# Tuning an antibody against a YkuS family protein, one swap at a time

The target was a YkuS family protein from Alkaliphilus, possibly just one domain of it. The binding site lay mostly on helices, with some loop residues, and mixed aromatic side chains with charged ones.

Target sequence: MKKKVVVENTLEDVKNYYTKHGYNVNSLYFNDNINDINLDEYDAIVVNSINNLNIASNVKDSGKVVEAMGLAPHQVFEKMHERTRR

The binder was an antibody Fv, a pair of heavy and light variable domains.

Starting design: VH: QVQLQQSGPGLVKPSQTLSLTCGISGDSIDTTYQYLNWLRQSPSRGLEWLGRTVSYGQWFNDYAVSMKSRITINPDTSRNQFSLQLNSVTPEDTAVYYCARLVYVYSSDGVTKTLVWGRGTLVTVSS VL: QSVLTQPPSASGTPGQRVTISCSGSSSNIGKYGVNWYQQVPGKPPKLLIYYSDERASGVSDRFSGSKSGTSASLAISGLQSEDEADYYCEAWDNSLDANVFGGGTKLTVL

A model of the two together, with the target as the first chain:
Amino acid sequence: MKKKVVVENTLEDVKNYYTKHGYNVNSLYFNDNINDINLDEYDAIVVNSINNLNIASNVKDSGKVVEAMGLAPHQVFEKMHERTRR
Amino acid sequence: QVQLQQSGPGLVKPSQTLSLTCGISGDSIDTTYQYLNWLRQSPSRGLEWLGRTVSYGQWFNDYAVSMKSRITINPDTSRNQFSLQLNSVTPEDTAVYYCARLVYVYSSDGVTKTLVWGRGTLVTVSS
Amino acid sequence: QSVLTQPPSASGTPGQRVTISCSGSSSNIGKYGVNWYQQVPGKPPKLLIYYSDERASGVSDRFSGSKSGTSASLAISGLQSEDEADYYCEAWDNSLDANVFGGGTKLTVL
Repeated sequence: MKKKVVVENTLEDVKNYYTKHGYNVNSLYFNDNINDINLDEYDAIVVNSINNLNIASNVKDSGKVVEAMGLAPHQVFEKMHERTRR
Repeated sequence: QVQLQQSGPGLVKPSQTLSLTCGISGDSIDTTYQYLNWLRQSPSRGLEWLGRTVSYGQWFNDYAVSMKSRITINPDTSRNQFSLQLNSVTPEDTAVYYCARLVYVYSSDGVTKTLVWGRGTLVTVSS
Repeated sequence: QSVLTQPPSASGTPGQRVTISCSGSSSNIGKYGVNWYQQVPGKPPKLLIYYSDERASGVSDRFSGSKSGTSASLAISGLQSEDEADYYCEAWDNSLDANVFGGGTKLTVL
């Protein structure tokens, strides 16, 4: 595991949760381009919602994008987990 | 199928440590994708989530803020068990204590979320 | 003194549809998904609904959940005598940094 995540900057509760559990947390700021993220570097990319984002096919299909809307921080972690196969 | 077996003393004196154990049969405790919880239920306080542990590359613990100064949850992979320790108990800690295992079940039809509970252990804190 | 508010009781006759409400605030239900549990007397709680509207493994499609604003609802259609139980709602609360529960609703099947 890489123990690195990128989290939308406004999701403070999510950033704090991952930091508490030993992850290196990088912020995705309003003017950053999600499509510029080096997918191989991160376990997950956490955003509030994809509805207003212009996300490239390779990023969507990576399985690394996790939507946090409506989820508590521990549930975001569970959603990251659910996207991995057994 | 997975089952949980709880054990531990039913009577604890104030200021002592409450210790409970939950054994897992039917799966390994260190299997990724399972979340091992402790909860309790009392007439005065209702249902309360105390905390959890999970194996995901290493063991991660989450404790309720109200409990985290007193609580420890430990996995024991050699015995396929996980434990609860609650320090400095008072009569307000009297409750039925439950262990619970949250898992994801993967099949050809998709992913489902299953929560399996132990039977509960009544712990009375009294002098 | 539960953080989430549920009616203490509800009732219905076999075959009817009943709903159980759960009221919270912007720090819990207004922001996060709601779980619902069924507890038959003498047994531990059983997860019915998670993320507000998703059924747990093995749960009948007679059970459904929804949420709107700071309130959530559990609906049971085709009511059966075995549905007689206590029902609890639960959500995360970011101001308390904890999972919070309703006080429970005792459902009676008449």

All structures and binding outcomes here were predicted by computer, and none came from an assay. Residues are numbered sequentially along each chain rather than by an antibody scheme. Binder residues are labelled heavy or light, and each mutant was compared with the working design, the best found up to that point.

## Light Asn99Phe

Light Asn99, in CDR-L3, only grazed target His74. With phenylalanine introduced, the predicted affinity fell, and the swap was dropped.

The mutant could not be placed reliably on the target. A bulky ring may have been hard to accommodate, but there were no contacts to confirm that.

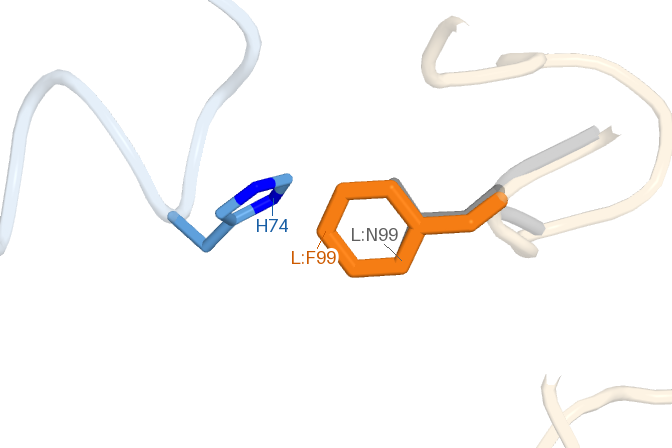
Light Asn99Phe beside target His74, with the old side chain in gray, the new one in orange and the target in blue. Here and below, any dashes link polar atoms that lie close in one sampled model; the text goes by what most predictions agree on, which may be fewer bonds.

## Light Tyr32Ile

Light Tyr32, in CDR-L1, hydrogen-bonded to target Asp13 and rested against target Leu71 and Ala72. Versus the working design, the isoleucine mutant was predicted to be a far weaker binder, so tyrosine stayed.

No trustworthy pose emerged. Isoleucine has neither a hydroxyl nor a flat ring, so it probably gave up both the hydrogen bond and the fit against the target's loop.

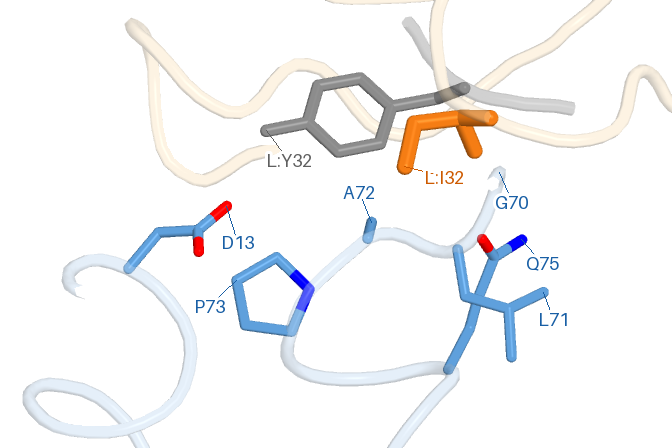
Light Tyr32Ile, overlaid on the earlier design's pose, with target Asp13, Leu71, Ala72 and Pro73.

## Heavy Ser107Asp

Heavy Ser107, in CDR-H3, had no lasting contact with the target. The swap to aspartate left the computed affinity about where it was and was not kept.

Aspartate found no steady partner either, which likely explains why the added charge mattered so little.

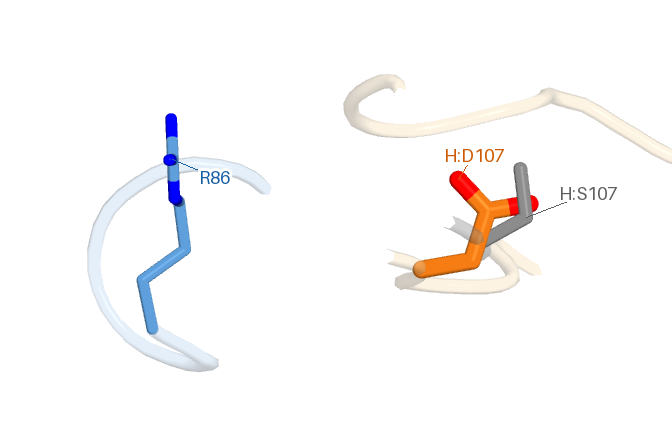
Heavy Ser107Asp, shown with target Arg86.

## Heavy Tyr33Phe

Heavy Tyr33, in CDR-H1, leaned on target His81, and the swap removed only its hydroxyl. So how did the mutant compare? It was predicted to bind tighter and became the working design.

Phenylalanine touched target Phe77 and Glu78 as well as His81. Heavy Tyr35 gained packing and a hydrogen bond to the backbone at target His74, and heavy Val54 reached target His21, while heavy Arg52 lost its hydrogen bond to target Tyr17. Shedding the hydroxyl may have let the ring settle more fully against the helix.

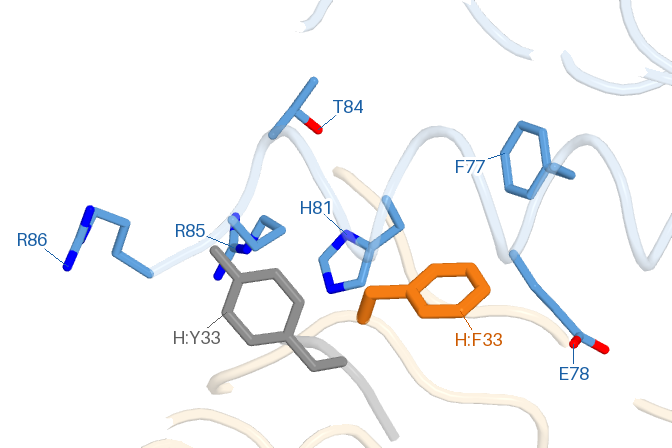
Heavy Tyr33Phe among target residues including Phe77, Glu78 and His81.

## Heavy Phe60His

Heavy Phe60, in CDR-H2, lay against target His21 and Gly22. Modelling suggested that, with histidine there, the binder roughly retained its affinity. The working design kept phenylalanine.

Histidine still met target His21, though not Gly22. Heavy Tyr106 gained a hydrogen bond to the backbone of target Glu82, while heavy Val54 and Tyr56 lost touch with target His21 and Phe77, respectively. One flat ring apparently could stand in for another.

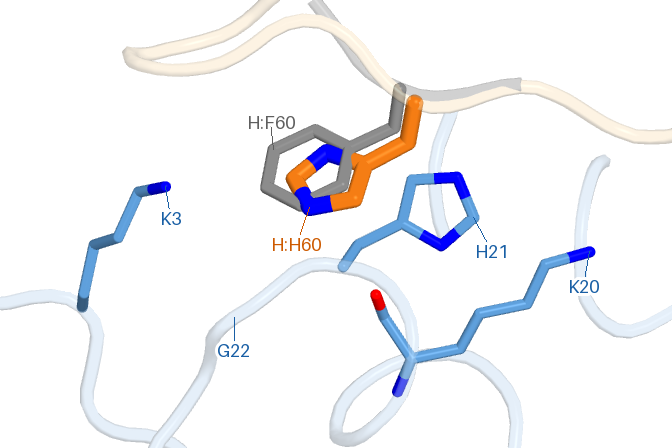
Heavy Phe60His with target Lys3, Lys20, His21 and Gly22.

## Light Lys31Leu

Light Lys31, in CDR-L1, formed a salt bridge with target Asp13. With leucine introduced, the predicted affinity held steady, and the swap was not adopted.

Leucine lost the bridge and only brushed target Gly70 and Leu71. The charge pair seemed to be worth little in this design, perhaps because water competes well for surface charges.

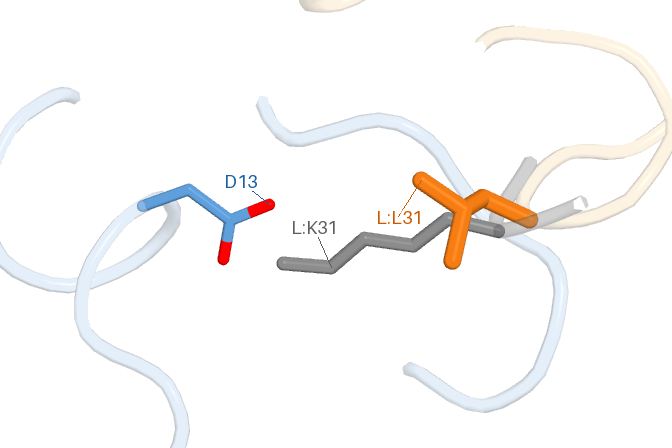
Light Lys31Leu, shown with target Asp13.

## Heavy Val54Phe

Heavy Val54, in CDR-H2, sat against target His21. Versus the working design, the phenylalanine mutant was predicted to be the stronger binder, and the swap was carried forward alongside heavy Tyr33Phe.

The new ring met target Phe77 instead, and heavy Phe60 lost its contact with target Gly22. Pairing two aromatic rings plausibly buried more nonpolar surface than the short valine could.

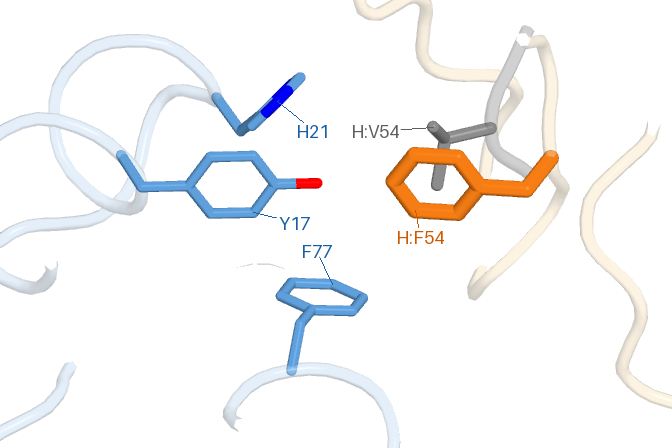
Heavy Val54Phe with target Tyr17, His21 and Phe77.

## Heavy Phe60Val

Heavy Phe60 now rested on target His21 alone. The swap to valine compromised the computed affinity and was set aside.

Valine still touched target His21. Heavy Arg52 gained a hydrogen bond to target Tyr17 and a salt bridge to target Glu78, to which heavy Tyr104 also hydrogen-bonded. These additions apparently did not make up for losing the ring.

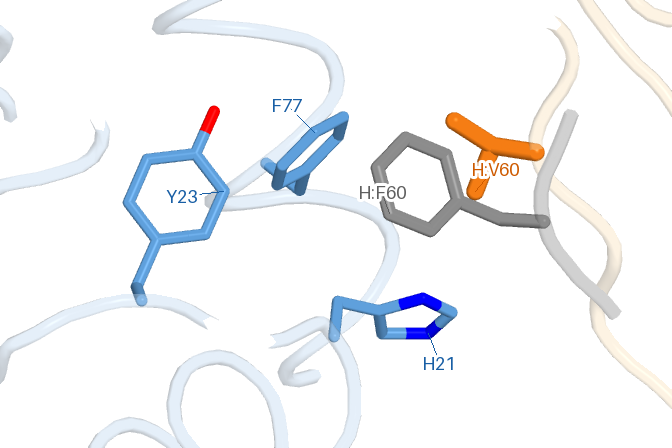
Heavy Phe60Val with target His21, Tyr23 and Phe77.

## Heavy Phe60Ile

The same heavy Phe60 ring against target His21 was next swapped for isoleucine, one carbon larger than valine. Set against the working design, this mutant bound more weakly in the model, so phenylalanine remained.

Isoleucine reached both target His21 and Phe77, and heavy Arg52 again gained its links to target Tyr17 and Glu78. With histidine tolerated and both branched residues disfavored, flat shape seemed to matter more here than greasiness.

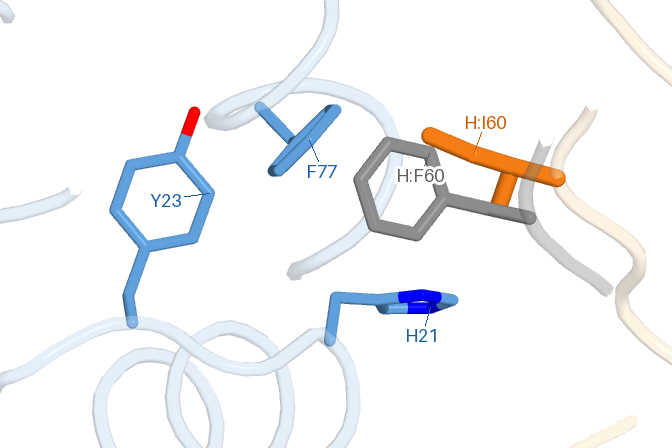
Heavy Phe60Ile with target His21, Tyr23 and Phe77.

## Heavy Tyr56Glu

Heavy Tyr56, in CDR-H2, lay across target Met1, Phe77 and His81. Modelling suggested that, on changing it to glutamate, the binder lost affinity. Tyrosine was retained.

Glutamate made a salt bridge and a backbone hydrogen bond with target Lys3, and it both touched and hydrogen-bonded to target Tyr23 and His81. Heavy Tyr35 and Arg52 gained polar contacts too. The cost of stripping water from a charge, together with the lost packing against target Phe77, may have outweighed all of this.

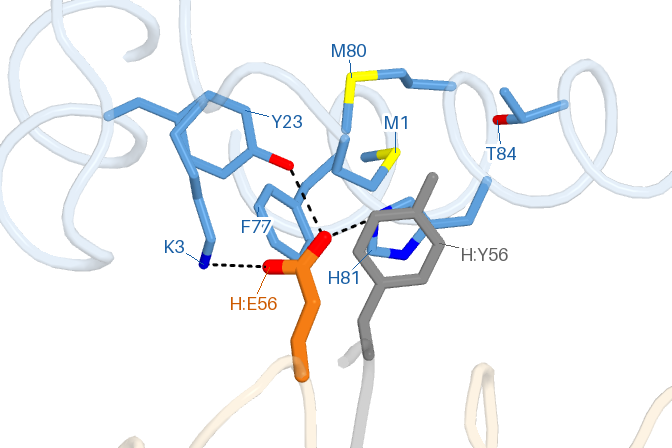
Heavy Tyr56Glu among target residues including Met1, Lys3, Tyr23, Phe77 and His81.

## Heavy Phe54Arg

Heavy Phe54 was paired with target Phe77. With arginine introduced, the predicted affinity fell sharply, and the mutant was discarded.

Its position on the target was too uncertain for contacts to be read. A long, charged side chain was presumably a poor match for this aromatic patch.

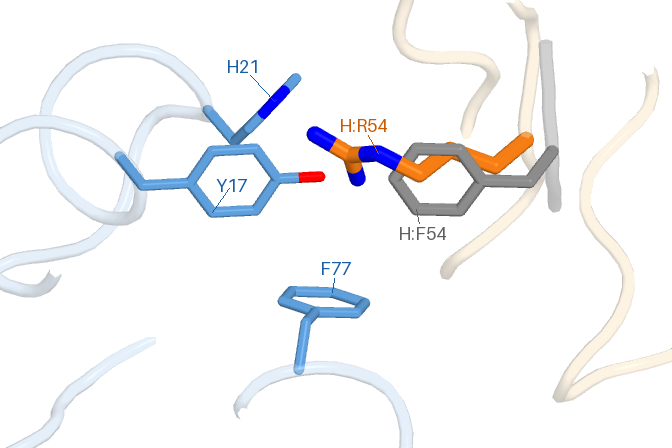
Heavy Phe54Arg, overlaid on the earlier design's pose, with target Tyr17, His21 and Phe77.

## Heavy Phe54Met

This swap replaced heavy Phe54, still against target Phe77, with flexible, nonpolar methionine. The mutant was predicted to be a weaker binder than the working design and was not kept.

Methionine touched target His21 rather than Phe77, as valine had, while heavy Asp27 gained a salt bridge with target Arg86. Nonpolar character alone seemed insufficient: of the residues tried here, only phenylalanine was seen to engage target Phe77.

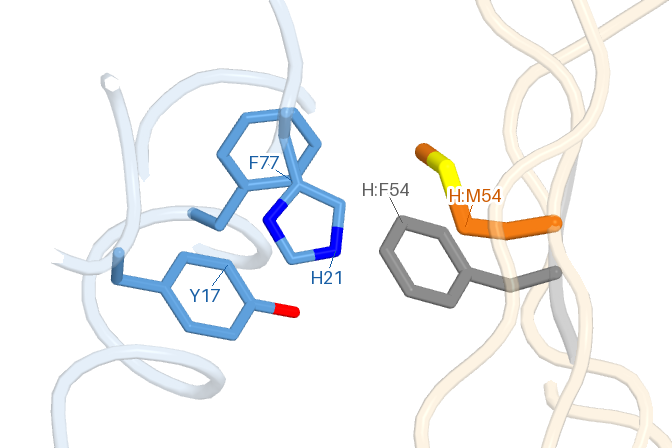
Heavy Phe54Met with target Tyr17, His21 and Phe77.

## Light Lys31Leu alongside heavy Phe54

The leucine swap was repeated on the updated working design, where light Lys31 only skimmed target Asp13 and Gly70. This time it severely compromised the predicted affinity, and lysine stayed.

Leucine again brushed target Gly70 and Leu71, while heavy Arg52 gained links to target Tyr17 and Glu78, and heavy Tyr104 to target Glu78. These contacts did not explain the large drop. A swap that was neutral in one design could not be assumed neutral in the next.

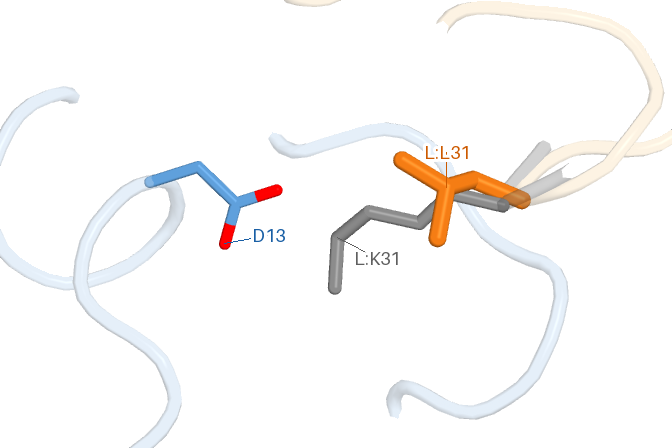
Light Lys31Leu, again shown with target Asp13.

## Heavy Phe33Asn

Heavy Phe33 pressed against target Glu78 and His81, and the swap put a small, polar asparagine there. So, mutant versus working design: the mutant was computed to bind far more weakly and was dropped.

Asparagine made no stable contact, although heavy Arg52 and Tyr104 gained polar links to target Glu78. It was probably too short and polar to cover the helix as either aromatic residue had.

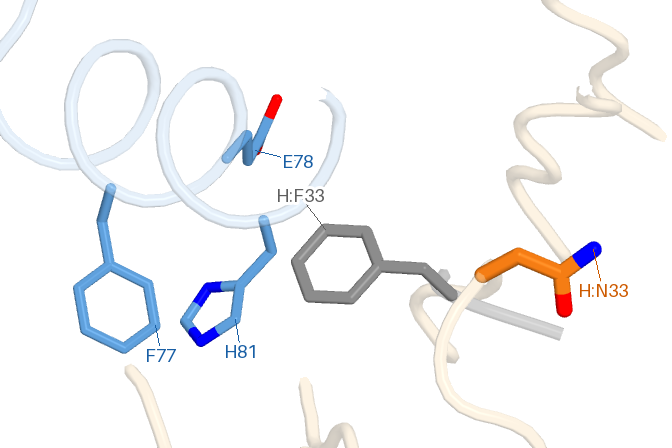
Heavy Phe33Asn with target Phe77, Glu78 and His81.

## Heavy Tyr104Ile

Heavy Tyr104, in CDR-H3, lay against target Glu78. Modelling suggested that, with isoleucine in its place, the binder gained a great deal of affinity, and the swap was kept.

Isoleucine touched the same residue. Heavy Tyr35 gained a hydrogen bond to target Glu78, and heavy Tyr106 lost contact with target Arg85. The smaller side chain may have made room for a better arrangement around the glutamate, though such modest changes only partly explained so large a gain.

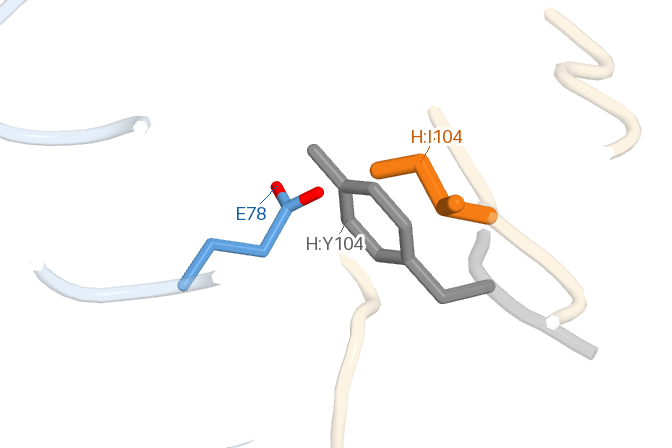
Heavy Tyr104Ile, shown with target Glu78.

## The final design

The best design overall combined heavy Tyr33Phe, Val54Phe and Tyr104Ile with an unchanged light chain. It was predicted to bind far better than the starting design, and its interface was modelled with confidence.

Final design: VH: QVQLQQSGPGLVKPSQTLSLTCGISGDSIDTTFQYLNWLRQSPSRGLEWLGRTFSYGQWFNDYAVSMKSRITINPDTSRNQFSLQLNSVTPEDTAVYYCARLVIVYSSDGVTKTLVWGRGTLVTVSS VL: QSVLTQPPSASGTPGQRVTISCSGSSSNIGKYGVNWYQQVPGKPPKLLIYYSDERASGVSDRFSGSKSGTSASLAISGLQSEDEADYYCEAWDNSLDANVFGGGTKLTVL

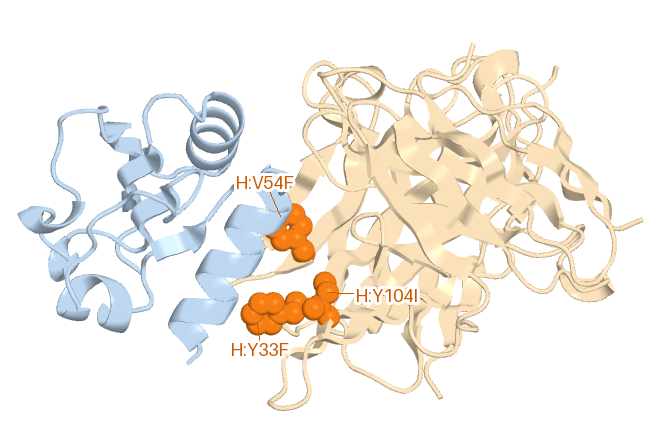
The whole final complex, with the target in pale blue, the binder in pale orange and the side chains that differ from the start as orange spheres.

## What this target wants from a binder

The predictions favored aromatic rings along the target helix bearing Phe77, Glu78 and His81. Phenylalanine did best at heavy 33, where it finally touched target Glu78, His81, Glu82 and Arg85, and at heavy 54, against target Phe77. Heavy Tyr56 covered target Phe77 and His81, and heavy 60 preferred a flat ring, phenylalanine or histidine, against target His21. Heavy 104 was the exception: isoleucine beat tyrosine beside target Glu78, with heavy Tyr35 and Tyr106 supplying the hydrogen bonds to that residue.

On the light chain, the models favored keeping Tyr32 and Lys31, both paired with target Asp13 in the final design. Other contacts were present but never tested by a swap, including heavy Arg52 with target His74, heavy Asp62 with target Tyr17 and His21, and light Asp97 with target Lys20.

The predictions argued against a small polar residue at heavy 33, arginine or methionine at heavy 54, glutamate at heavy 56, branched side chains at heavy 60 or light 32, leucine at light 31 once heavy Phe54 was present, and a bulky ring at light 99. Extra hydrogen bonds and salt bridges were an unreliable guide, since several mutants gained them while losing predicted affinity. On this surface, the models more consistently rewarded side chains whose shape suited the spot.